Q: A tyrosine sits amid the helices of this site, offering both an aromatic ring and a hydroxyl group. The target is the master regulator for biofilm formation, and the binder is a 74-residue minibinder.

Target sequence: MAEQGLKNDQVKGHDGEHHHHDGCNHGEGPSIPSFHTRDLIVKDDILQKTRELADVIYHSAEVQQYRRAEAQINGNKRIQDLIAQIKKKQKEVVAFETTFKNADMVKKIEAEMETLQDELDGIPIVSQFQQSQSDINYLLQMVVTVIRDTVSEKINMEDAQLPDPEECID

Starting binder: SSPAEIEAQMRAILRTYDQEMENLAILKILFADQLRKEGVGEDEVPGRVDKFLFLFDFFFYRKMRIQLRAVAAQ

Structure prediction before any mutation:
């Protein structure tokens, strides 16, 4: 007898053990314009909480630091010139690597680009921007991880209270 | 380093940046939502999101490219 059966490891995207007939949620589930009012009400609660979370994240110190650094970089001509030169050299590297197949020129342009990147990294507001980018990535990963782990933990707790399909069959 | 080891290192770098790419998608949603709250028209929202994230994209791909190049130079 197979041990995997109906493992409760699958995400219970529905109401879980409180399933109604599929007809309760979707008659024909086929047309997007024909969404049921019940689905909209449930999604409105989730959407309201999600908007509240988004507002907290947007006003976090991490996101506000990113916005301040971004504004300073956008107003700094030296930094904008460096970014433009780096992007131009990135395009030139692609052209010499793929179209002209000139490895010596690729190495030369990459060395020039590295010098520009070192100059860019030496500007304090650029370092602050890069730190804010890292902080935002960490914050968002923490949020996603907490959500994922919390949902998984609750599903596993529910599954642990149910008989294993293998036990039911035997 | 062997070619298999270099390939494995590059794949690990790309997996790390897949996660950061998902974070970028979340930031797009967050910034678009804020623009709508500020009354920005739906037609204008995508262009404003792109401008907001230009620097994020630039430094994201720069970091990835530098790391991949360092592995390839082994």
């Amino acid at each position: 007898m197979a041990e995997q059966g109906l493992k409760n490891d699958q995400v219970k995207g529905h109401d879980g053990e409180h399933h109604h007939h599929d007809g309760c949620n979707h008659g024909e589930g086929p047309s997007i314009p024909s969404f049921h009012t019940r689905d909209l009400i449930v999604k409105d609660d989730i959407l309201q909480k999600t908007r509240e979370l988004a507002d907290v994240i947007y006003h976090s110190a991490e996101v506000q630091q990113y916005r301040r650094a971004e504004a300073q970089i956008n107003g700094n001509k030296r930094i904008q010139d460096l970014i433009a030169q780096i992007k131009k050299k990135q395009k030139e590297v692609v052209a010499f690597e793929t179209t002209f197949k000139n490895a010596d020129m690729v190495k030369k342009i990459e060395a020039e680009m590295e010098t520009l990147q070192d100059e860019l990294d030496g500007i304090p507001i650029v370092s602050q921007f890069q730190q804010s980018q890292s902080d935002i990535n960490y914050l968002l990963q923490m949020v996603v991880t907490v959500i994922r782990d919390t949902v998984s933990e609750k599903i596993n707790m529910e599954d642990a209270q149910l008989p294993d399909p293998e036990e039911c069959i035997d | 380093s062997s070619p298999a080891e270099i390939e494995a290192q590059m794949r690990a770098i790309l997996r790390t940046y897949d996660q950061e790419m998902e974070n970028l998608a979340i930031l797009k949603i967050l910034f678009a939502d804020q623009l709508r709250k500020e009354g920005v028209g739906e037609d204008e929202v995508p262009g404003r999101v792109d401008k907001f994230l230009f620097l994020f994209d630039f430094f994201f791909y720069r970091k990835m490219r530098i790391q991949l190049r360092a592995v390839a130079a082994q």

How do they meet, and how is a swap judged?

A: Every structure and outcome comes from a prediction of the interface, with nothing measured in a lab. That tyrosine is target Y66, which meets binder helix 2. Binder helix 1 lies against target A54, I57, Y58 and L140. Each round swaps residues in the binder and is compared with the template, the best design so far.

Q: What does I26E do?

A: It is strongly disfavored by the calculation. Binder I26, in helix 1, rests against target L140, and with glutamate there the binder has no reliable placement. The likely cost is putting a charge against a hydrophobic side chain.

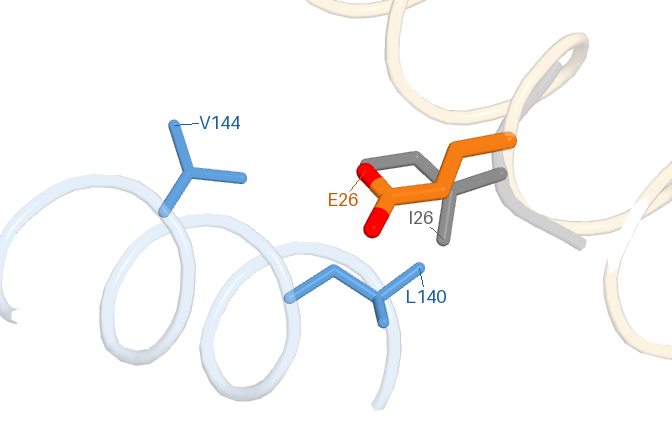
I26E laid onto the earlier design's pose, with the old side chain gray, the new one orange, and target L140 and V144 blue. Only one of the repeated predictions is pictured each time, with dashes for its possible hydrogen bonds; the text follows the consensus of the predictions, so the two can differ.

Q: How about Q19N+F58H?

A: The pair is predicted to destabilize the complex greatly. Binder Q19 in helix 1 only grazes target Q141, whereas F58 in helix 2 nestles among target I83, I86, K87 and L120. No dependable pose emerges for the variant. A polar histidine may suit that greasy patch poorly, but this round cannot separate the swaps.

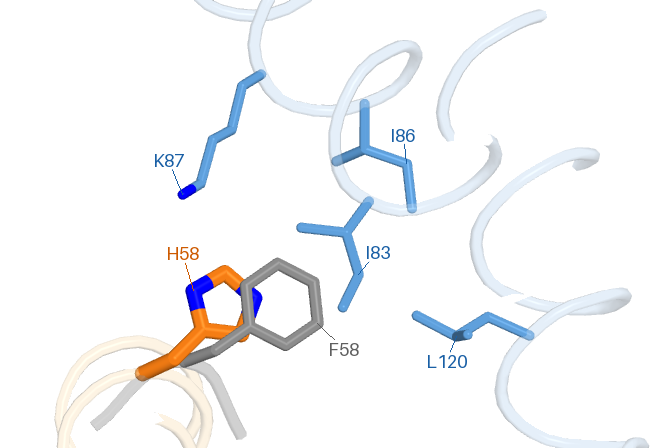
F58H beside target I83, I86, K87 and L120.

Q: And E20S?

A: The calculation is about indifferent, so the template stays. Binder E20 in helix 1 leans on target N137, which the shorter serine hardly reaches. That contact seems to contribute little.

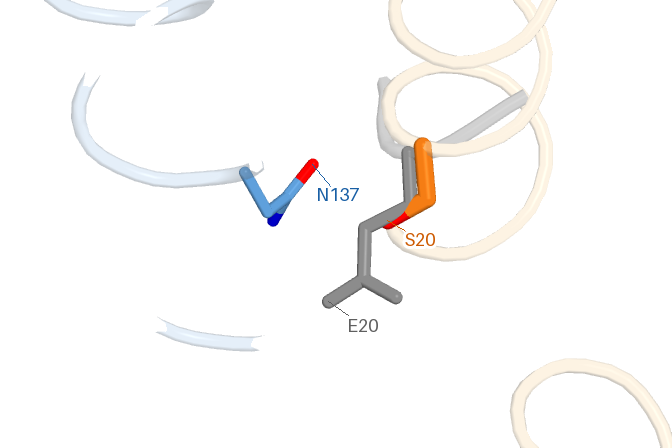
E20S beside target N137.

Q: What happens with L30W+L55I?

A: The calculation disfavors it heavily. Binder L30 in helix 1 fits against target A54 and I57, and L55 in helix 2 against target E70, I73 and F129. The variant cannot be placed with confidence. Tryptophan may be too bulky, and isoleucine branches closer to the backbone than leucine, so either or both could spoil the fit.

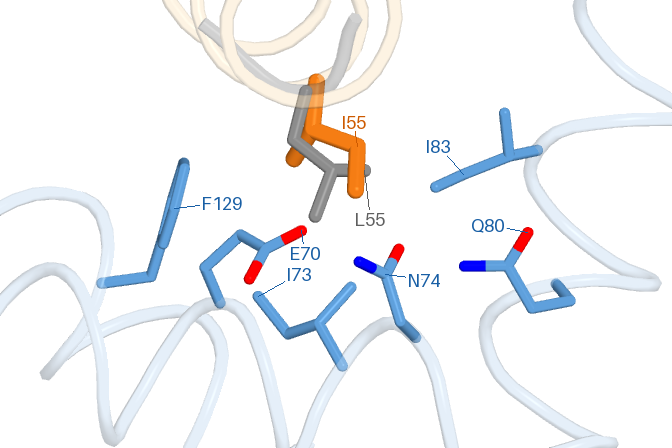
L55I among target E70, I73, N74, Q80, I83 and F129.

Q: What about F58L by itself?

A: A large destabilization is predicted. The binder loses the ring that lies against target I83, I86, K87 and L120, and no trustworthy pose remains. Leucine is also hydrophobic, so this patch probably needs phenylalanine's size or flat shape as well.

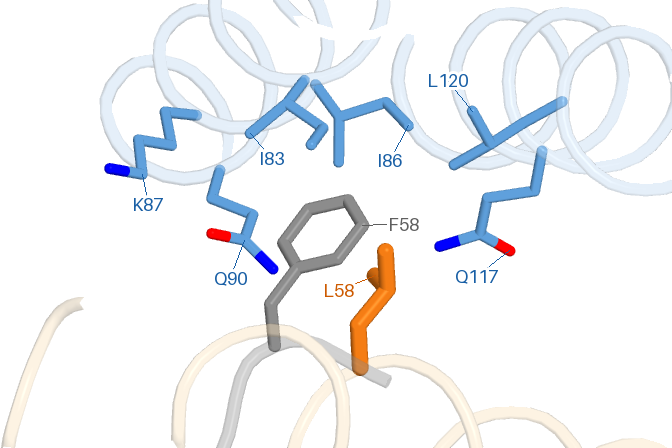
F58L among target I83, I86, K87, Q90, Q117 and L120.

Q: Next door, how does F59Y fare?

A: It is disfavored by the calculation. Binder F59 in helix 2 tucks between target L120, V126, F129 and Q130, while the tyrosine variant has an uncertain pose. Its added hydroxyl may lack room or a hydrogen-bond partner in this mostly nonpolar pocket.

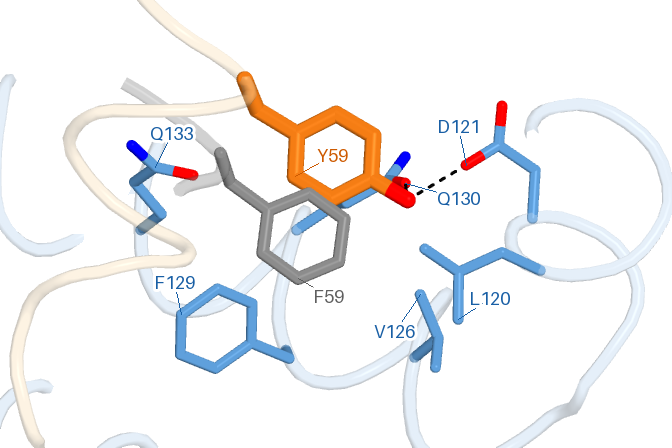
F59Y among target L120, D121, V126, F129, Q130 and Q133.

Q: What does the charge reversal R69D do?

A: It is predicted to destabilize the complex. Binder R69, late in helix 2, only brushes target E110, and the variant has no reliable placement, so direct contacts explain little. With target E110, E114 and D118 along this stretch, aspartate may be repelled at a distance.

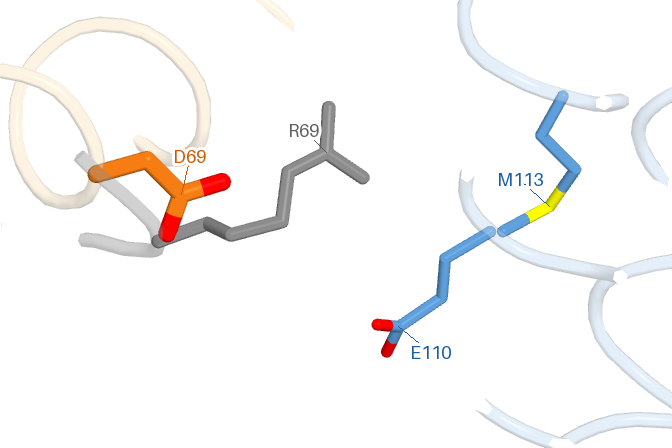
R69D near target E110 and M113.

Q: And F56I?

A: This swap is favored by the calculation and enters the template. Like phenylalanine, isoleucine at this helix 2 position touches target Y66 and Q133, and its backbone hydrogen-bonds to Q133. The pose shifts, however: binder F60 meets target Q133, binder Y61 meets target Q90, and binder R65 forms a salt bridge with target E97. Binder E20 and L27 let go of target N137 and L140, respectively. The gain may come from this reseating of helix 2.

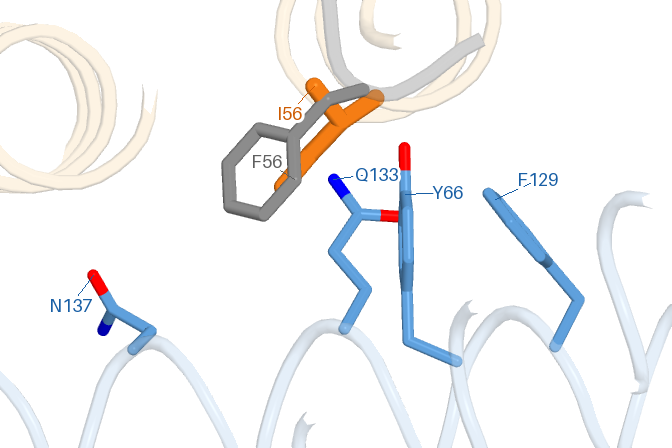
F56I among target Y66, F129, Q133 and N137.

Q: With I56 in place, what comes of F52A+I66R?

A: Together they are predicted to stabilize the complex, and both helix 2 swaps are carried forward. Binder A52 gives up the ring's packing against target Y66, R67 and E70 but keeps the backbone hydrogen bond to Y66. Binder I66 scarcely reaches target Q117, whereas arginine lies along it and forms salt bridges with target E114, D118 and D121.

Elsewhere, binder L53 meets target Y66, binder R62 hydrogen-bonds to target Q117, and binder F58 loses target L120. Matching the acidic patch is a plausible reason for the gain, though neither swap is tested alone.

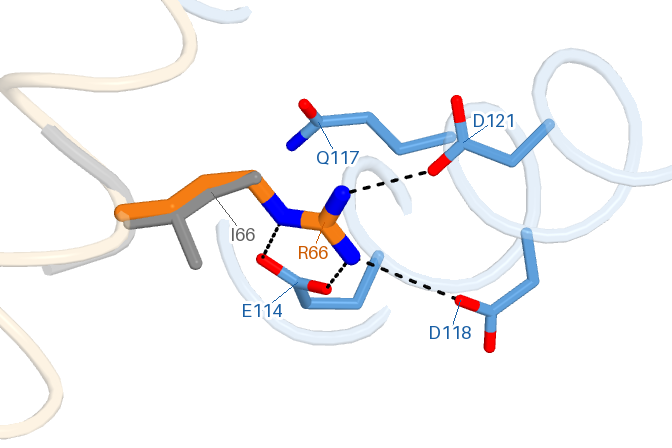
I66R beside target E114, Q117, D118 and D121.

Q: What about R66P?

A: The calculation strongly disfavors it. Proline cannot make arginine's salt bridges to target E114, D118 and D121, and no convincing pose is found. It also lacks the backbone NH that a helix needs, so lost charge and a distorted helix 2 could both contribute.

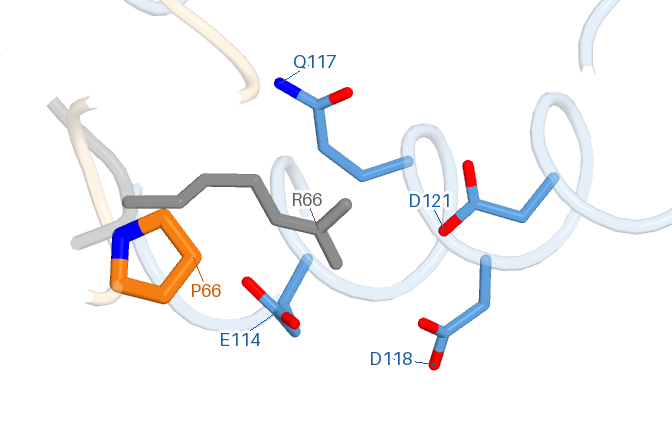
R66P beside target E114, Q117, D118 and D121.

Q: How does A52K compare?

A: Destabilization is predicted, so alanine stays. Lysine keeps the backbone hydrogen bond to target Y66 and adds a salt bridge to target E70, while binder E20 and F58 regain target N137 and L120. But binder F31, L53 and F60 lose their packing with target V63, Y66 and Q133, respectively. The new charge pair apparently fails to repay those losses.

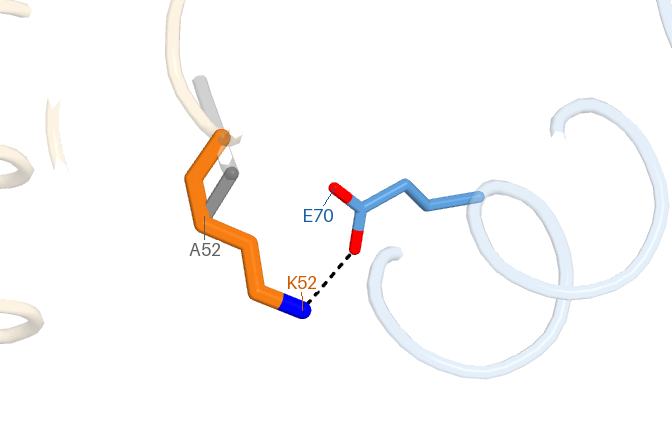
A52K beside target E70.

Q: What if I56F puts the starting residue back?

A: That is favored by the calculation, making the template the start plus F52A+I66R. Binder F56 keeps the contacts with target Y66 and Q133 and also reaches target I136. Binder E20 regains target N137, while binder Y61 and R65 part from target Q90 and E97. Since the opposite swap is favored before F52A+I66R, the preference here seems to depend on the rest of the binder.

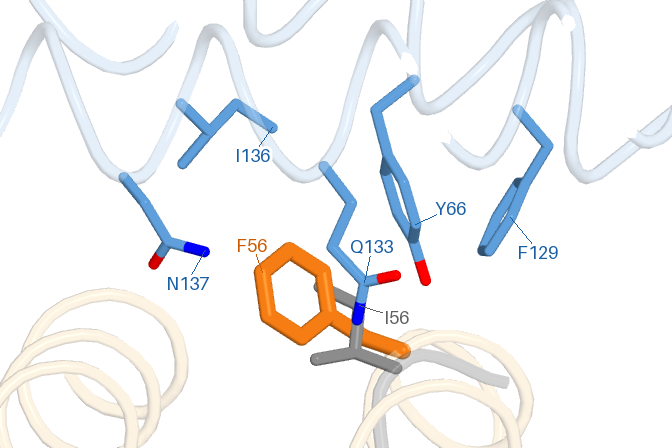
I56F, with the old binder laid onto the new pose, among target Y66, F129, Q133, I136 and N137.

Q: And R62V?

A: Predicted stability is about the same, and the template keeps arginine. Binder R62 in helix 2 hydrogen-bonds to target Q117 and pairs with target D121, whereas valine only rests against Q117. The pose shifts and binder R66 picks up a hydrogen bond to Q117, which may compensate.

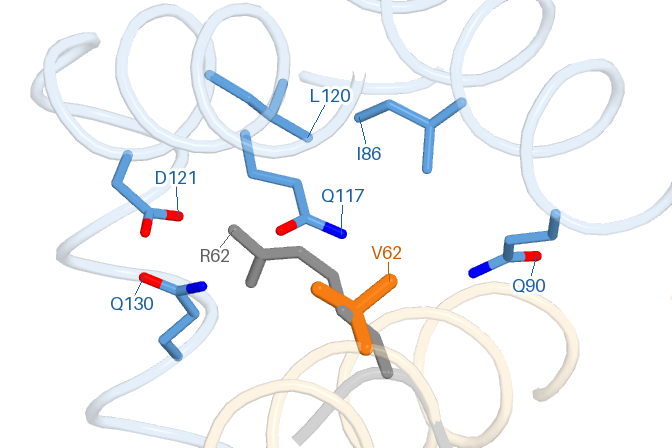
R62V among target I86, Q90, Q117, L120, D121 and Q130.

Q: What does F54D do?

A: It is neither favored nor disfavored by the calculation, and is not kept. In this template, binder F54 in helix 2 just skims target K87, and aspartate finds no lasting partner. This ring appears far more dispensable than binder F58.

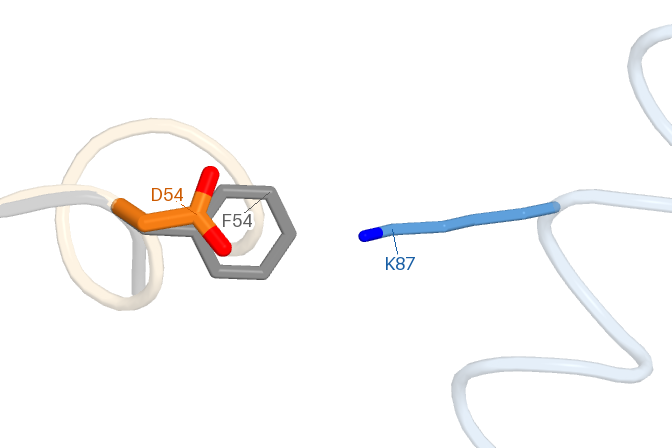
F54D near target K87.

Q: How about R15L?

A: The prediction hardly moves, so the template stands. Neither side chain at this helix 1 position holds a steady contact with the target, which probably explains the tolerance.

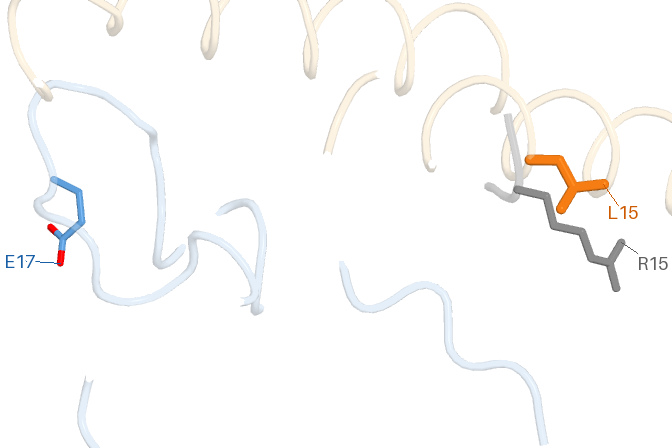
R15L shown with target E17.

Q: And F60S?

A: Serine is predicted to stabilize the complex and joins the template. Binder F60 in helix 2 has only a glancing contact with target Q133, while serine hydrogen-bonds to it. The pose shifts, restoring binder Y61 against target Q90 and the salt bridge from binder R65 to target E97. Binder F56 loses target I136 but gains a backbone hydrogen bond to target Y66. A small polar side chain may both suit the glutamine and let the helix settle.

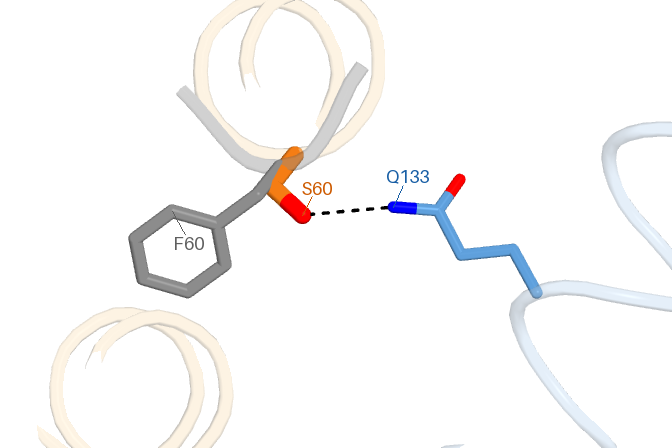
F60S beside target Q133.

Q: Which design comes out best overall?

A: The one carrying F52A+F60S+I66R. The calculation strongly favors it over the start, and its interface is predicted with confidence.

Its sequence: SSPAEIEAQMRAILRTYDQEMENLAILKILFADQLRKEGVGEDEVPGRVDKALFLFDFFSYRKMRRQLRAVAAQ

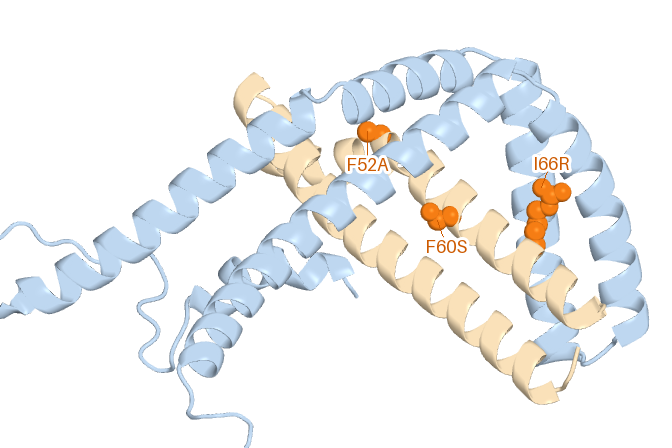
The whole final complex, with the target pale blue, the binder pale orange, and the side chains changed by F52A+F60S+I66R as orange spheres.

Q: So what does this target want from a binder?

A: The predictions favor hydrophobic anchors flanked by matching polar groups. On the binder, that means nonpolar I26 against target L140, phenylalanine at 58 against target I83, I86 and K87, and phenylalanine at 59 against target L120, V126 and F129. Binder L30 and L55 look worth keeping, though they are only changed together. Binder position 56 takes a hydrophobic residue beside target Y66, with the better shape depending on context.

Around that core, the predictions favor serine at binder 60 for target Q133, and alanine at binder 52 combined with arginine at 66, which faces target E114, D118 and D121. Binder R69 extends that charge match. Binder positions 15, 20, 54 and 62 tolerate the swaps tried.

They argue against a negative charge at binder 26 or 69, leucine at 58, tyrosine at 59, proline at 66, and lysine at 52, where an added salt bridge comes with lost packing elsewhere.